# A nanobody interface on the flavoprotein NrdI

The starting design is a 120-residue nanobody that sets all three CDR loops against helices and adjoining loops of NrdI, the class Ib ribonucleoside-diphosphate reductase assembly flavoprotein from Bacillaceae. The structures and binding changes described here are computed predictions, not observations.

Target sequence: MLIVAYASLTGNVRRFIASLDGFESIEISSDTVIKSPFVLITYTTGKGQTPREVVHFLERGDNSKNLKGVIGSGNRNWGRNFCKGAKSVSSFYNVPLIHEFEMSGSLDDISIVTDKLKELKGRCKIDKMDTTE

Starting design: EVQLLESGGGEVQPGGSLRLSCAASGFTFSGSKLSWYRQAPGKQREWVSVIFTNGGTNYAESVKGRFTISRDNAKNTLYLQMSSLRAEDTAVYYCARIYFESDDPELLSWGQGTLVTVKP

Predicted structure:
Amino acid sequence: MLIVAYASLTGNVRRFIASLDGFESIEISSDTVIKSPFVLITYTTGKGQTPREVVHFLERGDNSKNLKGVIGSGNRNWGRNFCKGAKSVSSFYNVPLIHEFEMSGSLDDISIVTDKLKELKGRCKIDKMDTTE
Amino acid sequence: EVQLLESGGGEVQPGGSLRLSCAASGFTFSGSKLSWYRQAPGKQREWVSVIFTNGGTNYAESVKGRFTISRDNAKNTLYLQMSSLRAEDTAVYYCARIYFESDDPELLSWGQGTLVTVKP
């Protein structure tokens, strides 16, 4: 099972999540624990940073071991800071930056993300079948 | 209360091998990004290798193919296997926990270090 974890400040990410069908979603807080594979969708703060609640969530316990990728919401008017919150997560944890979208996303963004999440969900089932030694 | 204690340093001939260990406590070891750094006399501390929470690794170009980073989550221990050692590898080696921070994306906690001396 692949979970969509997300952070939203002004509702942009929440609106994007509302358009994603077929995935369990969790809005994260500093205290959230996710024991299943997950993808994170995050916004970028006004200072071009990863939100504090995302930072604390990913640093809590073993949460980051289950992170399989990250998706960014941003504003292209910020230039080099566009989706920098998600880019920082991707770089720090060595996970794919799956997609970047503006504000609450377009229908194309939803289609692309849905396809990529379905592909990733299939890979997580395969990994679960492997014997771990 | 984070503690990192390096060991395994010593004197070795060129071409030799050493295995460094870092015993860790005071944090969730398995969920942490960990790294080795080194500092040669008179030089700035430099990055050597990193192991990510998902098991991925990366290395400084100068040590690729000669050094291997690994971790044992059951023992809360980080390792650096060093082989084909050269004089330029002489340094104090430090293990580090790398924190993800909004204001400083690579905040570190350091151990005390262990000295590796490769004879010229």

Numbering runs sequentially along each chain and follows no antibody scheme. The binder's Phe100 lies on a largely hydrophobic target patch that includes Val55, Phe92 and Tyr93, while its Lys33, Phe52 and Ile98 also gather around Phe92. CDR1 meets target Gly61 and Asp62, CDR2 reaches Ser64 and Asn94, and CDR3 makes polar contacts with Gln49, Thr50 and Glu59.

Each candidate is made from, and compared with, the incumbent: the best design so far.

## Around target Glu59 and Ser64

Think of arginine 97 to histidine, in CDR3, as a large downgrade to predicted binding. Arg97 forms a salt bridge with target Glu59, whereas the candidate cannot be placed reliably on the target. Histidine is shorter and mostly uncharged, so it probably cannot sustain that pairing.

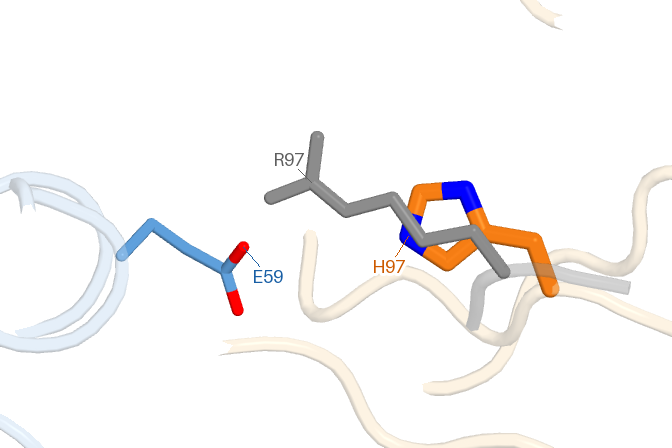
Arginine 97 to histidine beside target Glu59, with the old side chain in gray, the new one in orange and the target in blue. Here and below, any dashes link polar atoms that lie close in one sampled model; the text goes by what most predictions agree on, which may be fewer bonds.

Our model suggests that threonine 53 to valine in CDR2, with glutamate 101 to methionine in CDR3, enhances recognition of the target. Thr53 hydrogen-bonds to target Ser64. Valine, similar in size but nonpolar, gives up that bond and rests against Ser64, Lys65 and Tyr93. Binder Glu101 only grazes target Val55, and methionine finds no lasting contact. Broader packing at position 53 may explain the gain, though neither mutation is tested alone. Both carry forward.

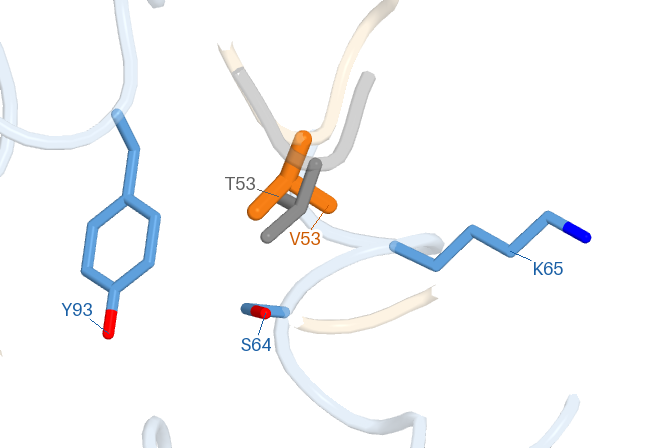
Threonine 53 to valine, with target Ser64, Lys65 and Tyr93.

## CDR3 and the target's Phe92 patch

In the prediction, lysine 33 to arginine in CDR1, with isoleucine 98 to valine in CDR3, renders the binder much less sticky toward the target. Both new residues still touch target Phe92, but the hydrogen bond from Lys33 to its backbone disappears, as does the one from binder Asp103 to target Gln49. Arginine's broader tip may fit poorly, or the smaller valine may pack less snugly.

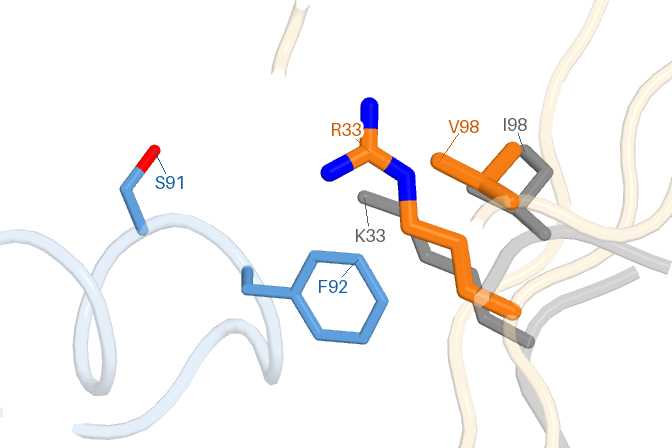
Lysine 33 to arginine and isoleucine 98 to valine, with target Ser91 and Phe92.

Lysine 33 to aspartate, with tyrosine 99 to aspartate in CDR3, is predicted to make a far worse binder. In the incumbent, Lys33 holds target Phe92, and Tyr99 brushes Glu59 and Phe92. The candidate has no dependable binding mode. Adding negative charge near the acidic Glu59 while removing lysine's reach is a plausible cause.

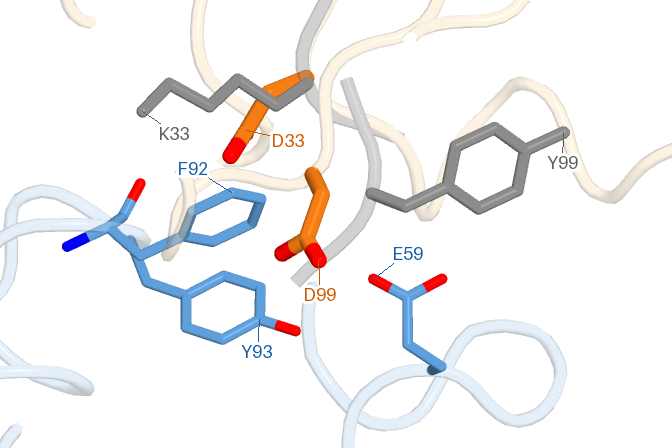
Lysine 33 to aspartate and tyrosine 99 to aspartate, overlaid on the incumbent's pose with target Glu59, Phe92 and Tyr93.

Here is the call for serine 30 to asparagine in CDR1, with phenylalanine 100 to tryptophan in CDR3: predicted binding is sharply down. Ser30 hydrogen-bonds to target Asp62, and Phe100 nestles among target residues including Val55, Leu58, Val89, Phe92 and Tyr93. No convincing complex emerges for the candidate. Tryptophan may be too bulky for this patch, although the asparagine could also contribute.

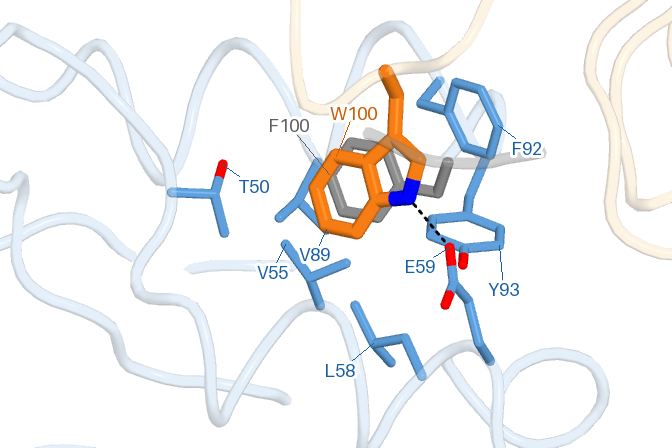
Phenylalanine 100 to tryptophan, with target residues including Val55, Leu58, Phe92 and Tyr93.

Think of leucine 108 to alanine, in CDR3, as an upgrade to modelled binding. Neither side chain keeps contact with the target, and hydrogen bonds from the binder's Phe100 backbone to target Glu59 and from its Asp103 to target Gln49 drop away. The contacts do not explain the gain. This candidate becomes the incumbent.

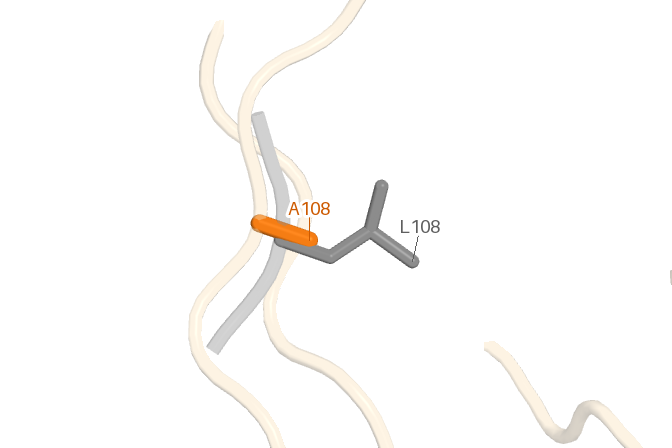
Leucine 108 to alanine, with no target residue near enough to draw.

Our model suggests that lysine 33 to valine greatly hinders recognition of the target. Valine still leans on target Phe92, but its side chain cannot hydrogen-bond to that residue's backbone. The backbone of binder Gly31 also loses its bond to target Asp62. This mutation isolates position 33 and suggests that nonpolar contact alone cannot replace lysine's long, amine-tipped chain.

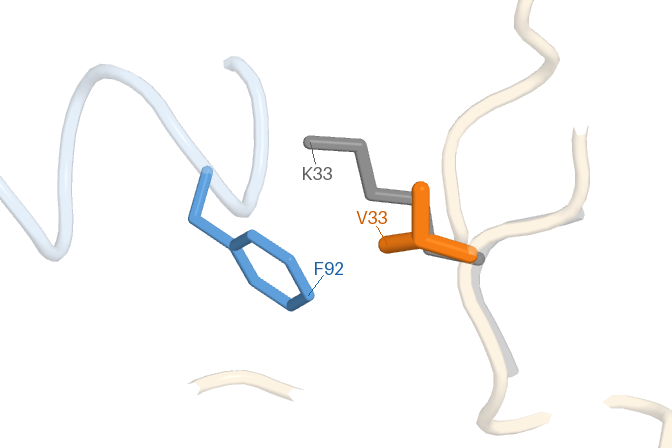
Lysine 33 to valine beside target Phe92.

As modelled, tyrosine 99 to glycine leaves the binder far less sticky toward the target. Both residues only skim target Glu59 and Phe92, though the candidate loses the bond from binder Gly31 to target Asp62. Such light contact hardly accounts for the drop. Tyrosine may instead support the shape of CDR3, which a flexible glycine would loosen.

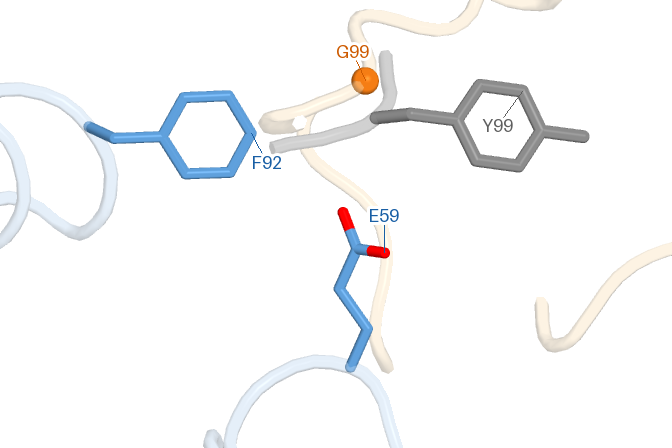
Tyrosine 99 to glycine, with target Glu59 and Phe92.

Phenylalanine 100 to leucine, with proline 105 to lysine, both in CDR3, is predicted to make a better binder. Leucine keeps the packing against target Val55, Leu58, Glu59, Phe92 and Tyr93, lets go of Thr50, Ser88 and Val89, and bonds to Glu59 through its backbone. Binder Ser102 gains a backbone-to-backbone hydrogen bond with target Thr50. Position 105 has no stable target contact before or after. The smaller leucine may let the loop settle, but so might replacing the rigid proline. Both mutations join the incumbent.

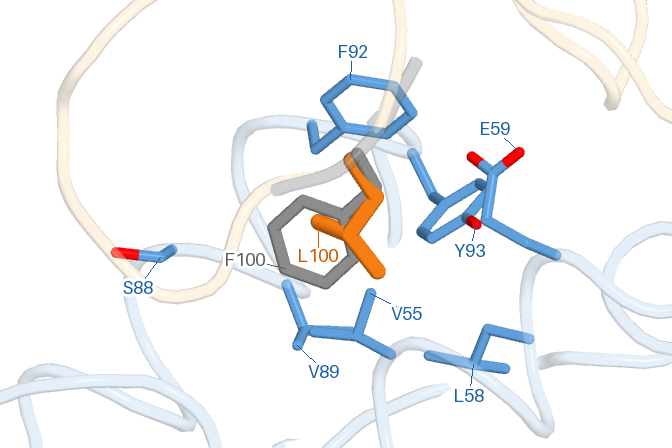
Phenylalanine 100 to leucine, with target residues including Val55, Leu58, Glu59, Phe92 and Tyr93.

## CDR1 beside target Gly61 and Asp62

The call for threonine 28 to aspartate is that computed binding is steeply down. Thr28 rests on target Gly61, whereas aspartate brings a negative charge close to target Asp62, where repulsion is likely. Binder Ser30 switches its hydrogen bond from Asp62 to Lys65. The incumbent's bonds from Gly31 to target Ser64 and from Lys33 to target Phe92 are also lost.

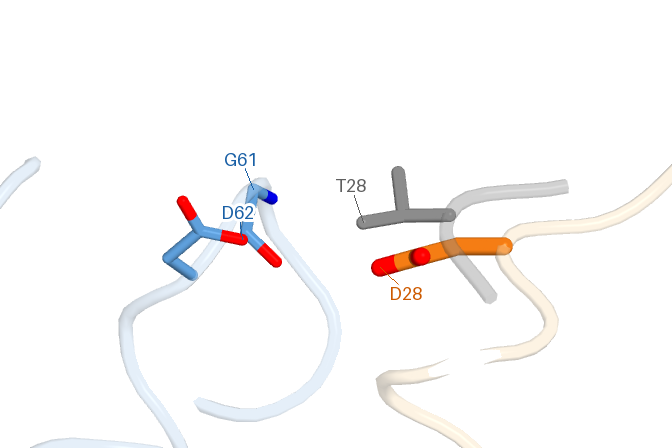
Threonine 28 to aspartate, with target Gly61 and Asp62.

Think of threonine 28 to asparagine as roughly neutral for predicted binding. The uncharged amide trades threonine's packing for hydrogen bonds to target Asp62 and the Gly61 backbone. Binder Ser30, Gly31 and Lys33 change their bonding just as they do with aspartate, which points to charge as aspartate's problem. Here the new bonds may simply offset the lost ones. The incumbent keeps Thr28.

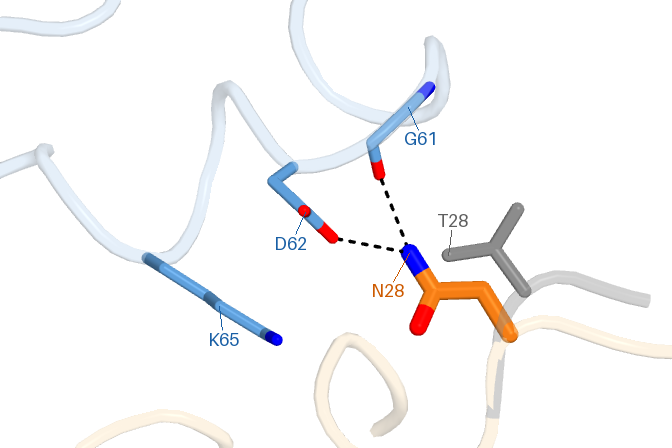
Threonine 28 to asparagine, with target Gly61, Asp62 and Lys65.

## From target Thr50 across to Asn94

Our model suggests that tyrosine 99 to isoleucine strongly hinders recognition of the target. Isoleucine presses on target Glu59, which tyrosine only brushes, and binder Asp104 gains contacts with target Gln49 and Thr50. However, binder Leu100 loses its packing against target Val55 and Leu58 and its backbone bond to Glu59. As with glycine, the result fits a role for tyrosine in positioning the loop.

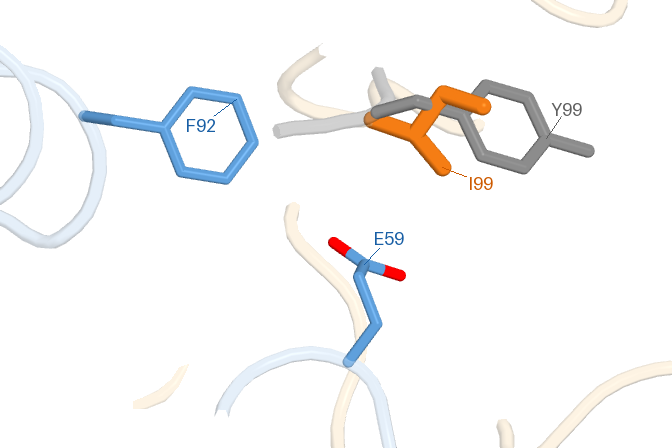
Tyrosine 99 to isoleucine, with target Glu59 and Phe92.

In the prediction, phenylalanine 52 to leucine in CDR2, with serine 102 to alanine in CDR3, renders the binder much less sticky. Phe52 covers target Phe92, Tyr93 and Asn94, while Ser102 touches target Gln49 and hydrogen-bonds to the Thr50 backbone. The candidate's placement is too uncertain to interpret. Losing the aromatic ring, the hydroxyl or both could be responsible.

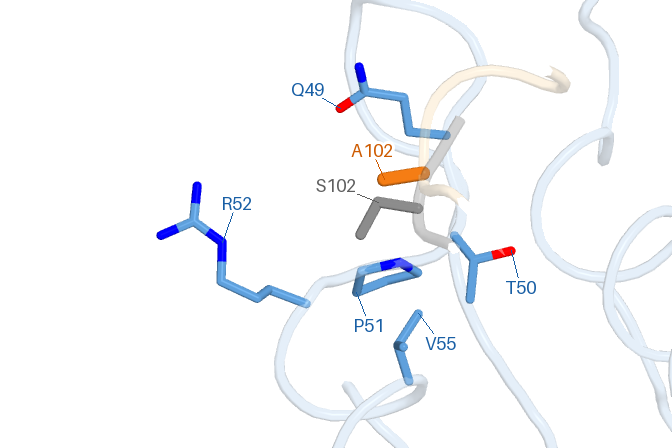
Serine 102 to alanine, with target Gln49, Thr50, Pro51, Arg52 and Val55.

Methionine 101 to phenylalanine is expected to make a worse binder. In this incumbent, methionine lightly touches target Thr50 and Val55, while phenylalanine grazes only Val55. Next door, binder Ser102 loses its contact with target Gln49 and its hydrogen bonds to Thr50, suggesting that the stiff ring disturbs this stretch of CDR3.

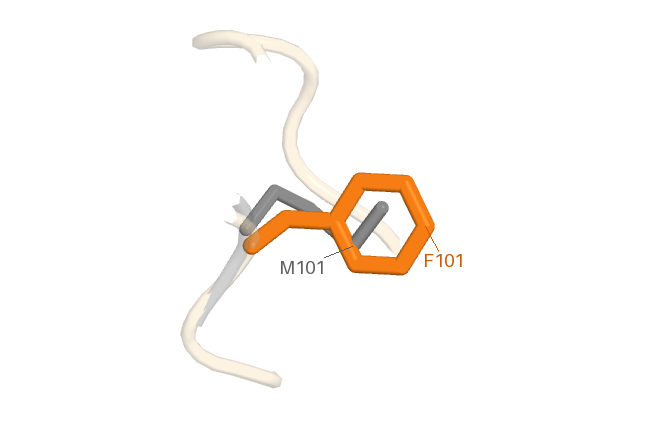
Methionine 101 to phenylalanine, with no target residue close enough to draw.

Here is the call for lysine 33 to tyrosine with phenylalanine 52 to methionine: predicted binding is down by a wide margin. Both original residues lie against target Phe92, and the candidate finds no trustworthy orientation. Removing lysine's amine and phenylalanine's flat face probably disrupts the fit there, though their separate effects are unknown.

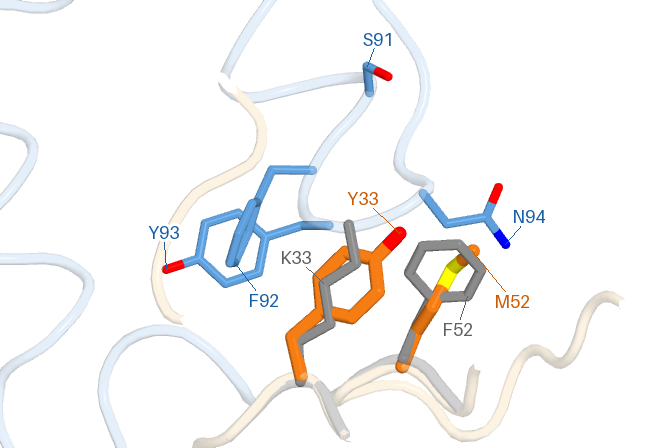
Lysine 33 to tyrosine and phenylalanine 52 to methionine, overlaid on the incumbent's pose with target Ser91, Phe92, Tyr93 and Asn94.

## The whole interface

The best design carries Val53, Leu100, Met101, Lys105 and Ala108, and is predicted to bind far better than the start. Its interface is modelled with confidence and includes a salt bridge from binder Asp104 to target Lys84.

Final design: EVQLLESGGGEVQPGGSLRLSCAASGFTFSGSKLSWYRQAPGKQREWVSVIFVNGGTNYAESVKGRFTISRDNAKNTLYLQMSSLRAEDTAVYYCARIYLMSDDKELASWGQGTLVTVKP

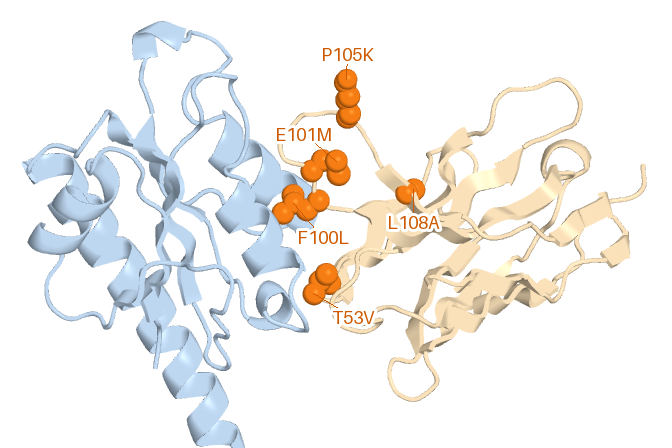
The final complex, with the target in pale blue, the binder in pale orange and side chains that differ from the start as orange spheres.

The predictions favor nonpolar packing around target Phe92 and Tyr93, supplied by the binder's aromatic Phe52 and aliphatic Val53, Ile98 and Leu100, although these positions are varied only alongside other mutations. Around that core they favor long, basic side chains, with Lys33 at target Phe92 and Arg97 at target Glu59. The binder's small, polar Ser30 and Ser102 bond to the target's loops. Within CDR3, tyrosine at 99, flexible methionine at 101 and small alanine at 108 are favored despite little or no direct contact.

The predictions argue against an acidic residue at binder position 28, where neutral threonine or asparagine serves, and against the tested replacements for Lys33, Arg97 and Tyr99. They also disfavor phenylalanine at 101 and, less certainly, extra bulk at 100.